A lone tryptophan sat in the middle of the binding site on the target, a bacterial four-helix bundle protein.

Target sequence: MAHTFKNIKVWQKAHEMVLEVYKVTNKFPHSEKYGLVSQLRRSAASVPTNIVEGYKRKSNKDFAHYLNMADSSLEETKYHLLLANDLGYLNKDNYEELTAVADEVGRMLFGFQQKLTT

Starting minibinder: SKEAELKEIKEDIERNVANPLFKFLDDAAEANEKGLDDDEEYEFKGATPEDVKEIKDMPRASVDKVIEEIAND

Modelled complex:
Amino acid sequence: MAHTFKNIKVWQKAHEMVLEVYKVTNKFPHSEKYGLVSQLRRSAASVPTNIVEGYKRKSNKDFAHYLNMADSSLEETKYHLLLANDLGYLNKDNYEELTAVADEVGRMLFGFQQKLTT
Amino acid sequence: SKEAELKEIKEDIERNVANPLFKFLDDAAEANEKGLDDDEEYEFKGATPEDVKEIKDMPRASVDKVIEEIAND
Repeated sequence: MAHTFKNIKVWQKAHEMVLEVYKVTNKFPHSEKYGLVSQLRRSAASVPTNIVEGYKRKSNKDFAHYLNMADSSLEETKYHLLLANDLGYLNKDNYEELTAVADEVGRMLFGFQQKLTT
Repeated sequence: SKEAELKEIKEDIERNVANPLFKFLDDAAEANEKGLDDDEEYEFKGATPEDVKEIKDMPRASVDKVIEEIAND
């Protein structure tokens, strides 16, 4: 299975990142429920969502466009993680760990985009 | 309640992330079974029902694990 649909791995890693975002944001202050919690969860969820939209595309050009949009959502997620750390909601260890997961997603998106635009 | 809160978190994760993939996979499998996509090139062409099940099982297990971790925190 994995060797047949190896591009599912980028979605799986993005999904892992989203789950970690839900876990850490569950501990943010309730005052942020409709602020930073909502924003961070939305930007993170947009990463795998854009990957799925890419899967639906018939052309590699359109597919790569959605992967670029996923990368943009990933950068927004990294900014929200930085802000959460600066505001004291996310400790240094969790921030570094989650940023490392996000960076891995970014590397996988880049490698995938390279294959689509050759 | 804690139980209701955990259910809400699980449903939110499923709605926003896992369910869009599951809908796509179900649609692709249905089209493949009916022969509607025989002349198309896309990522999941030729996926069997067993392939779809395996792909769905991973995020289901991951969600359950995270919900359990939140519950035990």

All structures and binding outcomes here were computed, and none was measured.

The binder's first helix laid Ile13, Val17, Leu21 and Phe24 along a largely hydrophobic strip running from target Tyr22 past Trp11 to Tyr55. Its loop met the target's N-terminal region, and its second helix ran back toward target Lys23 and Lys27. This design was the first incumbent, the running best on which each mutant was built and against which it was judged.

F24L with E43R left predicted affinity about the same. The smaller Leu24 kept target Tyr55 and Lys56 but lost Val52, while Arg43 in the loop left target Asn7 for Tyr55, Phe63 and nearby hydrogen bonds. Gains may have offset losses, and neither swap was kept.

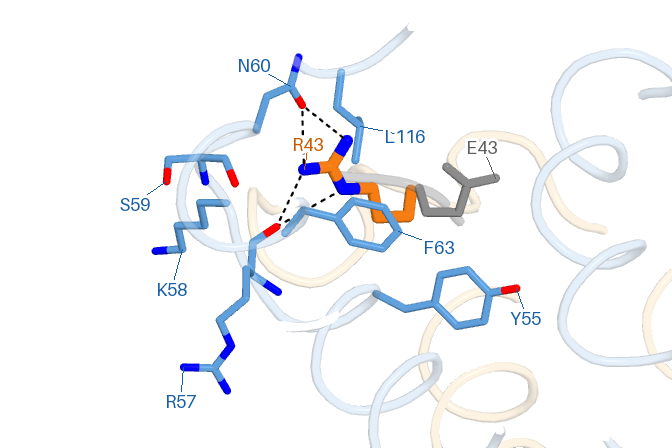
E43R near target Tyr55, Asn60 and Phe63, with the old side chain gray, the new one orange and target residues blue. Each close-up shows one of several predicted models, with close polar atoms joined by dashes; only those that persist from model to model count as bonds in the text.

I13F, L21V and D73Q gave far lower predicted affinity, and the mutant could not be placed reliably. Ile13 had covered target Leu19 and Tyr22, Leu21 had reached target Ile8, Trp11, Val52 and Tyr55, and Asp73 had paired with target Lys27. Phenylalanine may have crowded its site, or valine fallen short of the tryptophan.

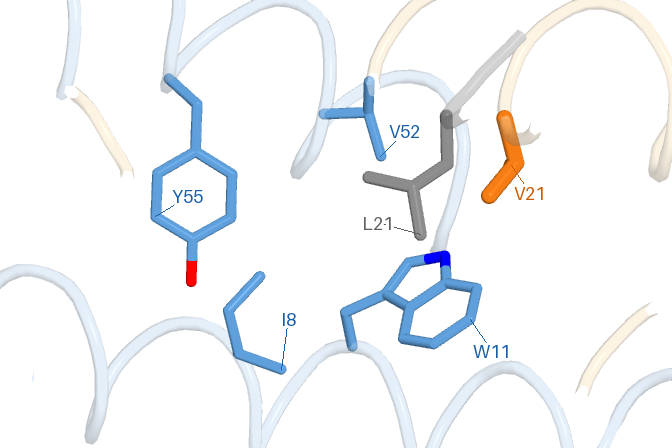
L21V among target Ile8, Trp11, Val52 and Tyr55.

With N16L, V17L and V63L, predicted affinity was lower. Leu16 touched target Ala45 but lost asparagine's hydrogen bonds to Tyr22 and Thr49. Leu17 left valine's niche by target Val18, Ala45 and Pro48, and position 63 stayed peripheral. The binder shifted, perhaps because the niche could not hold leucine.

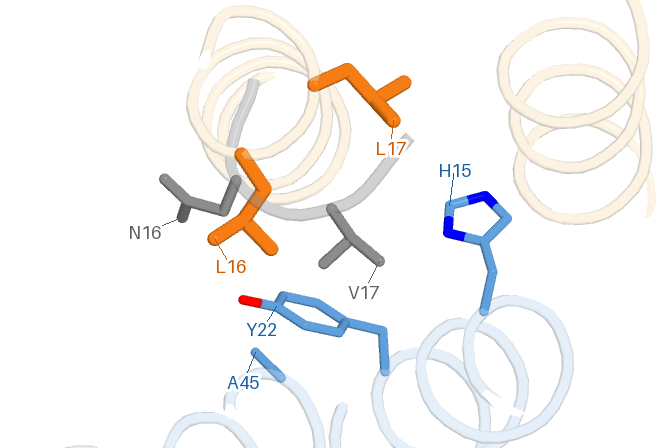
V17L and N16L near target His15, Tyr22 and Ala45, with the old binder laid onto the new pose.

Combining F44S, D51V and S62D lowered predicted affinity sharply, leaving no trustworthy complex. Serine removed the loop's aromatic contact with target Phe5 and Tyr55, a plausible cost. Replacing Asp51 beside target Met1 and Phe5, or adding charge near target Leu19, could also have contributed.

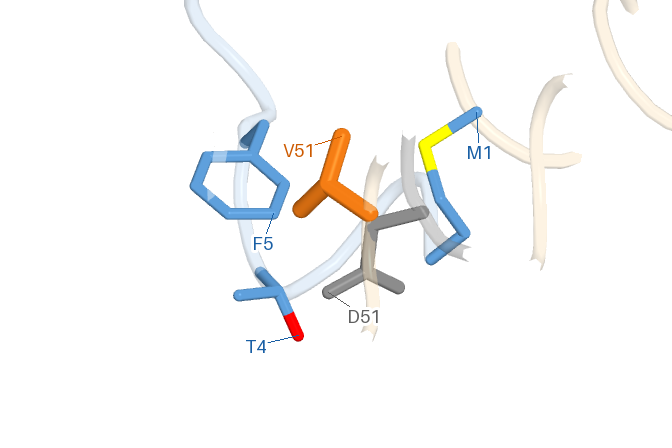
D51V near target Met1, Thr4 and Phe5, overlaid on the earlier pose.

For V17Q with A47L, predicted affinity was again far lower, and the binding mode was uncertain. Glutamine brought a longer, polar side chain to the niche at target Ala45 and Pro48, while leucine enlarged a small loop residue against target Phe5. Either might have disturbed the fit.

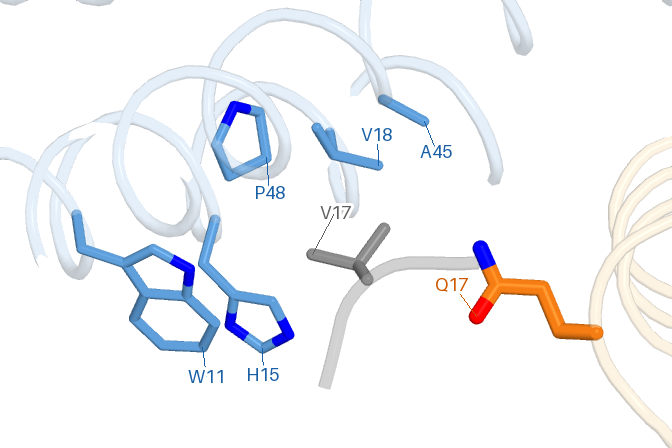
V17Q near target His15, Ala45 and Pro48, overlaid on the earlier pose.

Y42Q, V63E and I70D produced much lower predicted affinity and no dependable placement. Tyr42 had only grazed target Tyr55. Val63 had lain near target His15 and Leu19, and Ile70 against target Lys23, so charging this hydrophobic face of the second helix was a likely penalty.

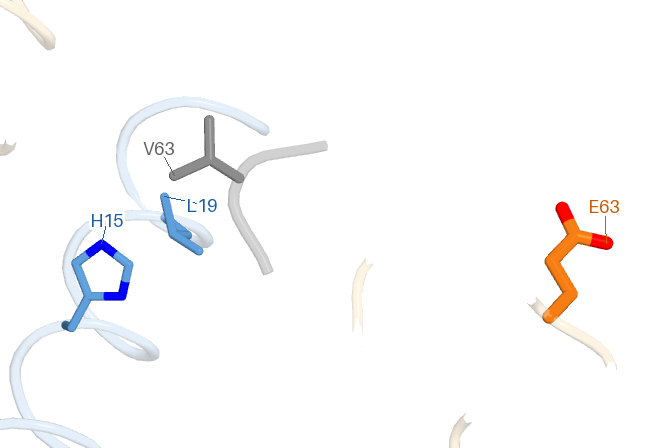
V63E beside target His15 and Leu19, overlaid on the earlier pose.

The E5Y and F24R mutant had far lower predicted affinity, with its position on the target unresolved. Glu5 had been marginal near target Asn26, whereas Phe24 had rested on target Val52, Tyr55 and Lys56. Trading that ring for a positive charge beside a lysine may have been the larger cost.

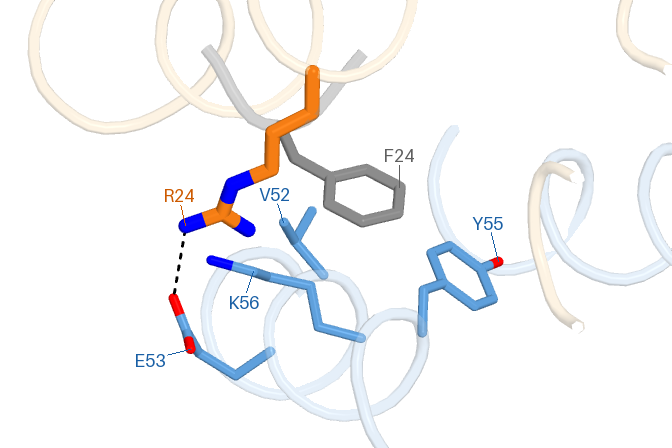
F24R beside target Val52, Tyr55 and Lys56.

L21I with I70V also sent predicted affinity far lower, and no credible complex emerged. Isoleucine branches closer to the backbone than leucine and may have fitted poorly against target Trp11, while valine shortened the side chain facing target Lys23. The starting design remained the incumbent.

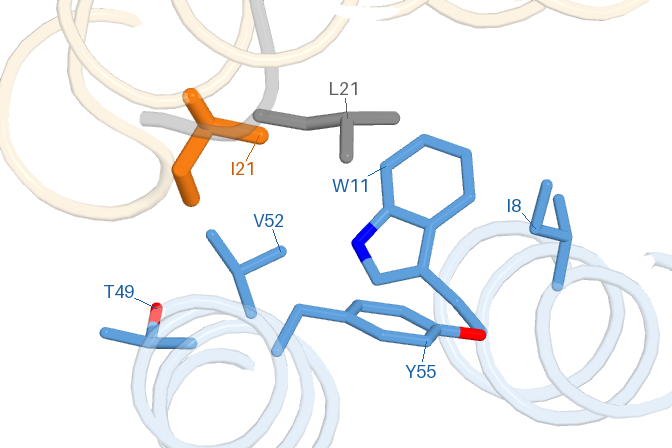
L21I among target Ile8, Trp11, Val52 and Tyr55.

G46D, P59V and D73Q raised predicted affinity. At the binder's end, Gln73 exchanged a salt bridge to target Lys27 for hydrogen bonds to Asn26 and the Lys23 backbone, while still lying against Lys27. Val59 kept proline's contact with target Trp11 and may have steadied the second helix by restoring a backbone NH. Binder Ser62 gained a hydrogen bond to target His15, and Asp46 made no consistent contact in this model. All three swaps were carried forward, their contributions unseparated.

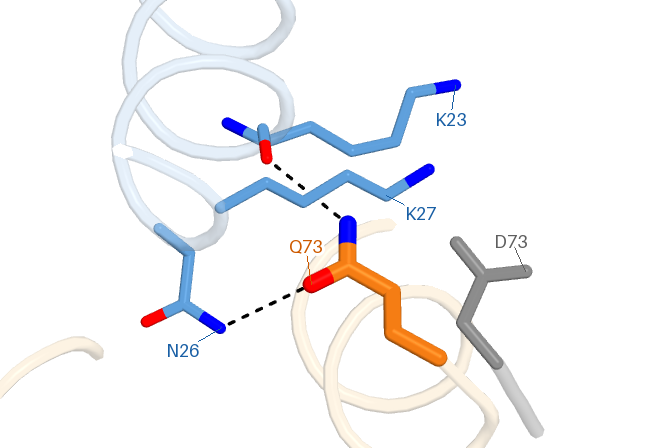
D73Q beside target Lys23, Asn26 and Lys27.

On this incumbent, S62L and Q73Y made predicted affinity far lower. Leu62 could not keep serine's hydrogen bond to target His15. Tyr73 leaned on target Lys23 and Lys27 but lost glutamine's hydrogen bonds. Added bulk apparently did not replace well-placed polar groups, and both swaps were dropped.

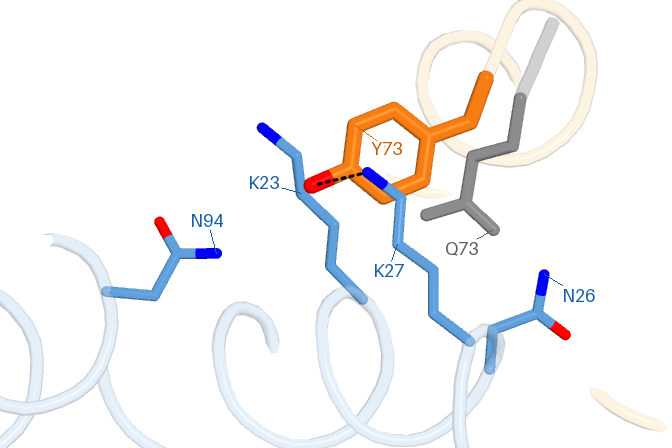
Q73Y beside target Lys23, Asn26 and Lys27.

With E43I and V63I, predicted affinity was higher. Glu43 had hydrogen-bonded around target Lys6 and Asn7; Ile43 kept a backbone hydrogen bond to Asn7 and reached target Phe63 and Phe112, rings well suited to a hydrophobic partner. Ile63 settled against target His15, which valine had only brushed. Either contact could have helped, and the pair joined the incumbent.

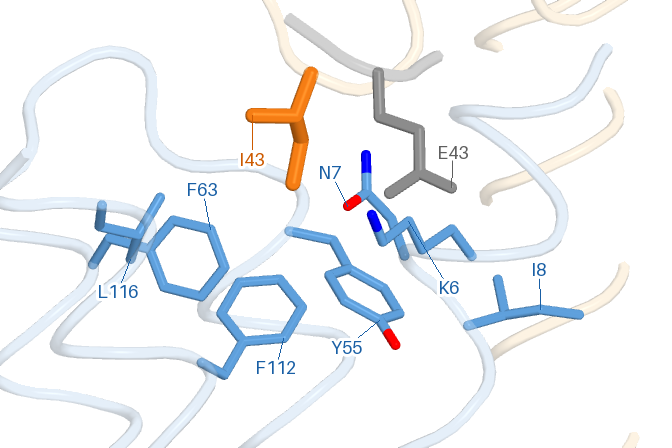
E43I among target Asn7, Phe63 and Phe112.

Y42D and V66A also gave higher predicted affinity, and both were kept. Asp42 gave up tyrosine's faint contact with target Tyr55, and Ala66 met target Leu19 as valine had. The contacts did not explain the gain.

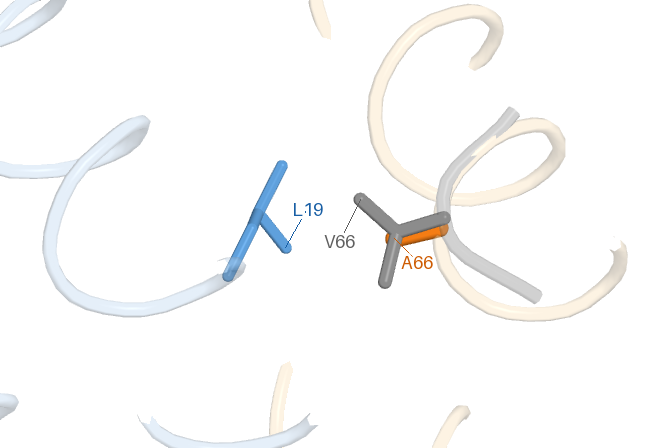
V66A beside target Leu19.

After V17Y, D46Y and I70Q, predicted affinity fell steeply and the binder had no reliable placement. Tyrosine was probably too large for Val17's niche. In the incumbent, Asp46 now hydrogen-bonded to the backbone of target Met1, His3 and Thr4, and Ile70 lay against target Tyr22, Lys23 and Asn26, so every swap put contacts at risk.

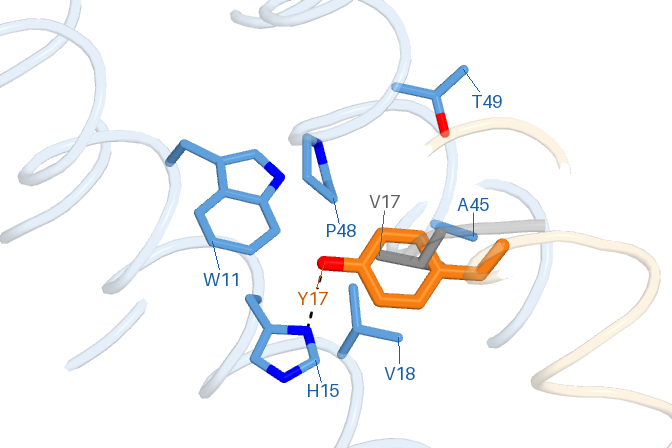
V17Y among target Trp11, His15, Ala45 and Pro48.

F44L with A66W yielded far lower predicted affinity and no convincing complex. Phe44 had spanned target Thr4, Asn7, Ile8 and Tyr55, a surface leucine might not cover. Tryptophan may have been too bulky where alanine or valine had fitted against target Leu19.

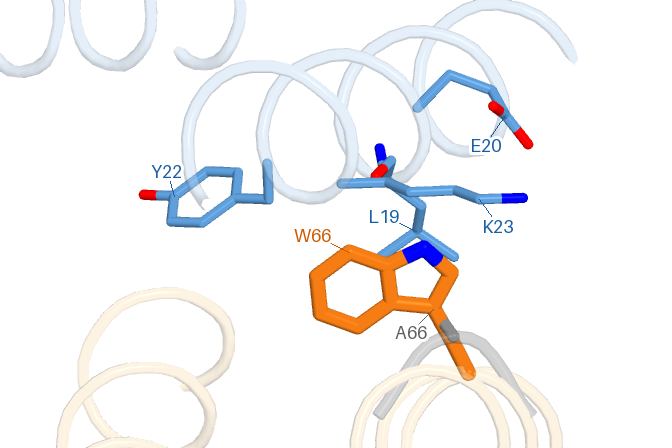
A66W near target Leu19, Tyr22 and Lys23.

Under P20W and I55L, predicted affinity was much lower. Trp20 reached target Val52 and Glu53, where proline had only skimmed Val52. However, Leu55 left target Phe5 and Ile8 for Met1, and binder Ile43 lost its hydrogen bond to target Asn7 and its contact with Phe63. Such losses may have outweighed the new packing.

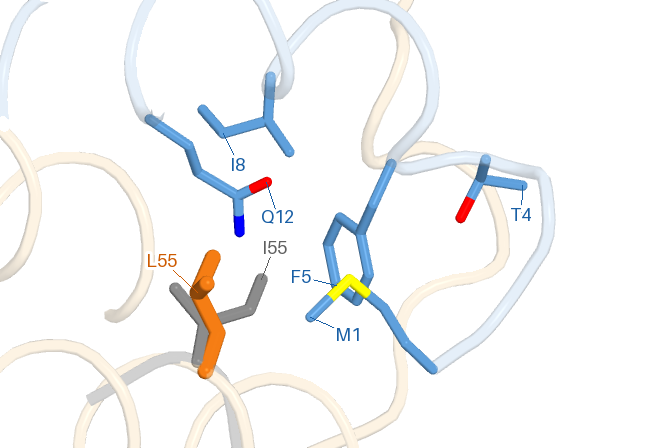
I55L near target Met1, Phe5 and Ile8.

A18I with I63T left predicted affinity essentially unchanged. Ile18 reached target His15, where alanine had only grazed Trp11. Thr63 replaced packing against that histidine with a hydrogen bond, while binder Val59 and Ser62 lost their contacts with it. The histidine seemed merely to change partners, and the incumbent stood.

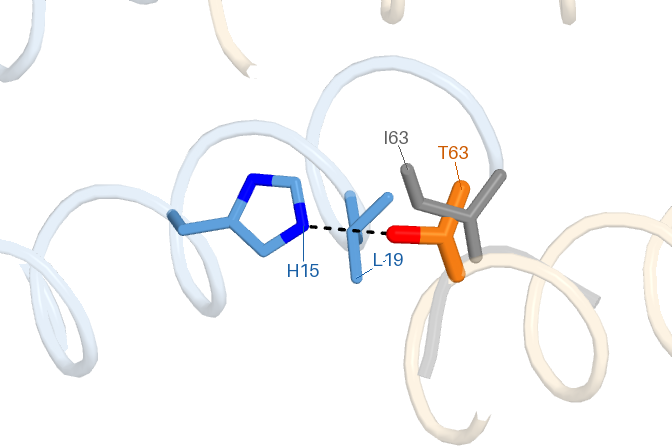
I63T beside target His15 and Leu19.

The best design carried Y42D, E43I, G46D, P59V, V63I, V66A and D73Q. Its interface was confidently modelled, and its predicted affinity was far higher than that of the start.

Final sequence: SKEAELKEIKEDIERNVANPLFKFLDDAAEANEKGLDDDEEDIFKDATPEDVKEIKDMVRASIDKAIEEIANQ

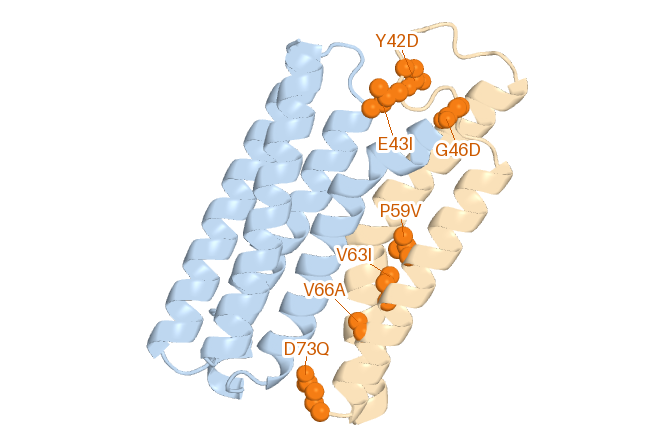
The final complex, with the target pale blue, the binder pale orange and side chains that differ from the start as orange spheres.

The predictions favored a closely fitted hydrophobic core, although swaps always came in groups, so each positional preference remained an inference. On the binder's first helix, that meant Ile13 against target Leu19 and Tyr22, a small Val17 at target Ala45 and Pro48, Leu21 against target Trp11, and phenylalanine or leucine at 24. Binder Ile43 suited target Phe63 and Phe112, while aromatic Phe44 and branched Ile55 covered the target's N-terminal region. Further along, the second helix did well with Val59, isoleucine or threonine at 63, a small residue at 66, and Ile70.

The favored polar contacts joined binder Asp46 to the target's N-terminal backbone, Ser62 to target His15, and Gln73 to target Asn26. Predicted affinity was lower in mutants that enlarged binder position 17, put a bulky ring at 66, reshaped Leu21 or Ile55, shrank Phe44, charged positions 24, 63 or 70, or traded those polar contacts for bulk.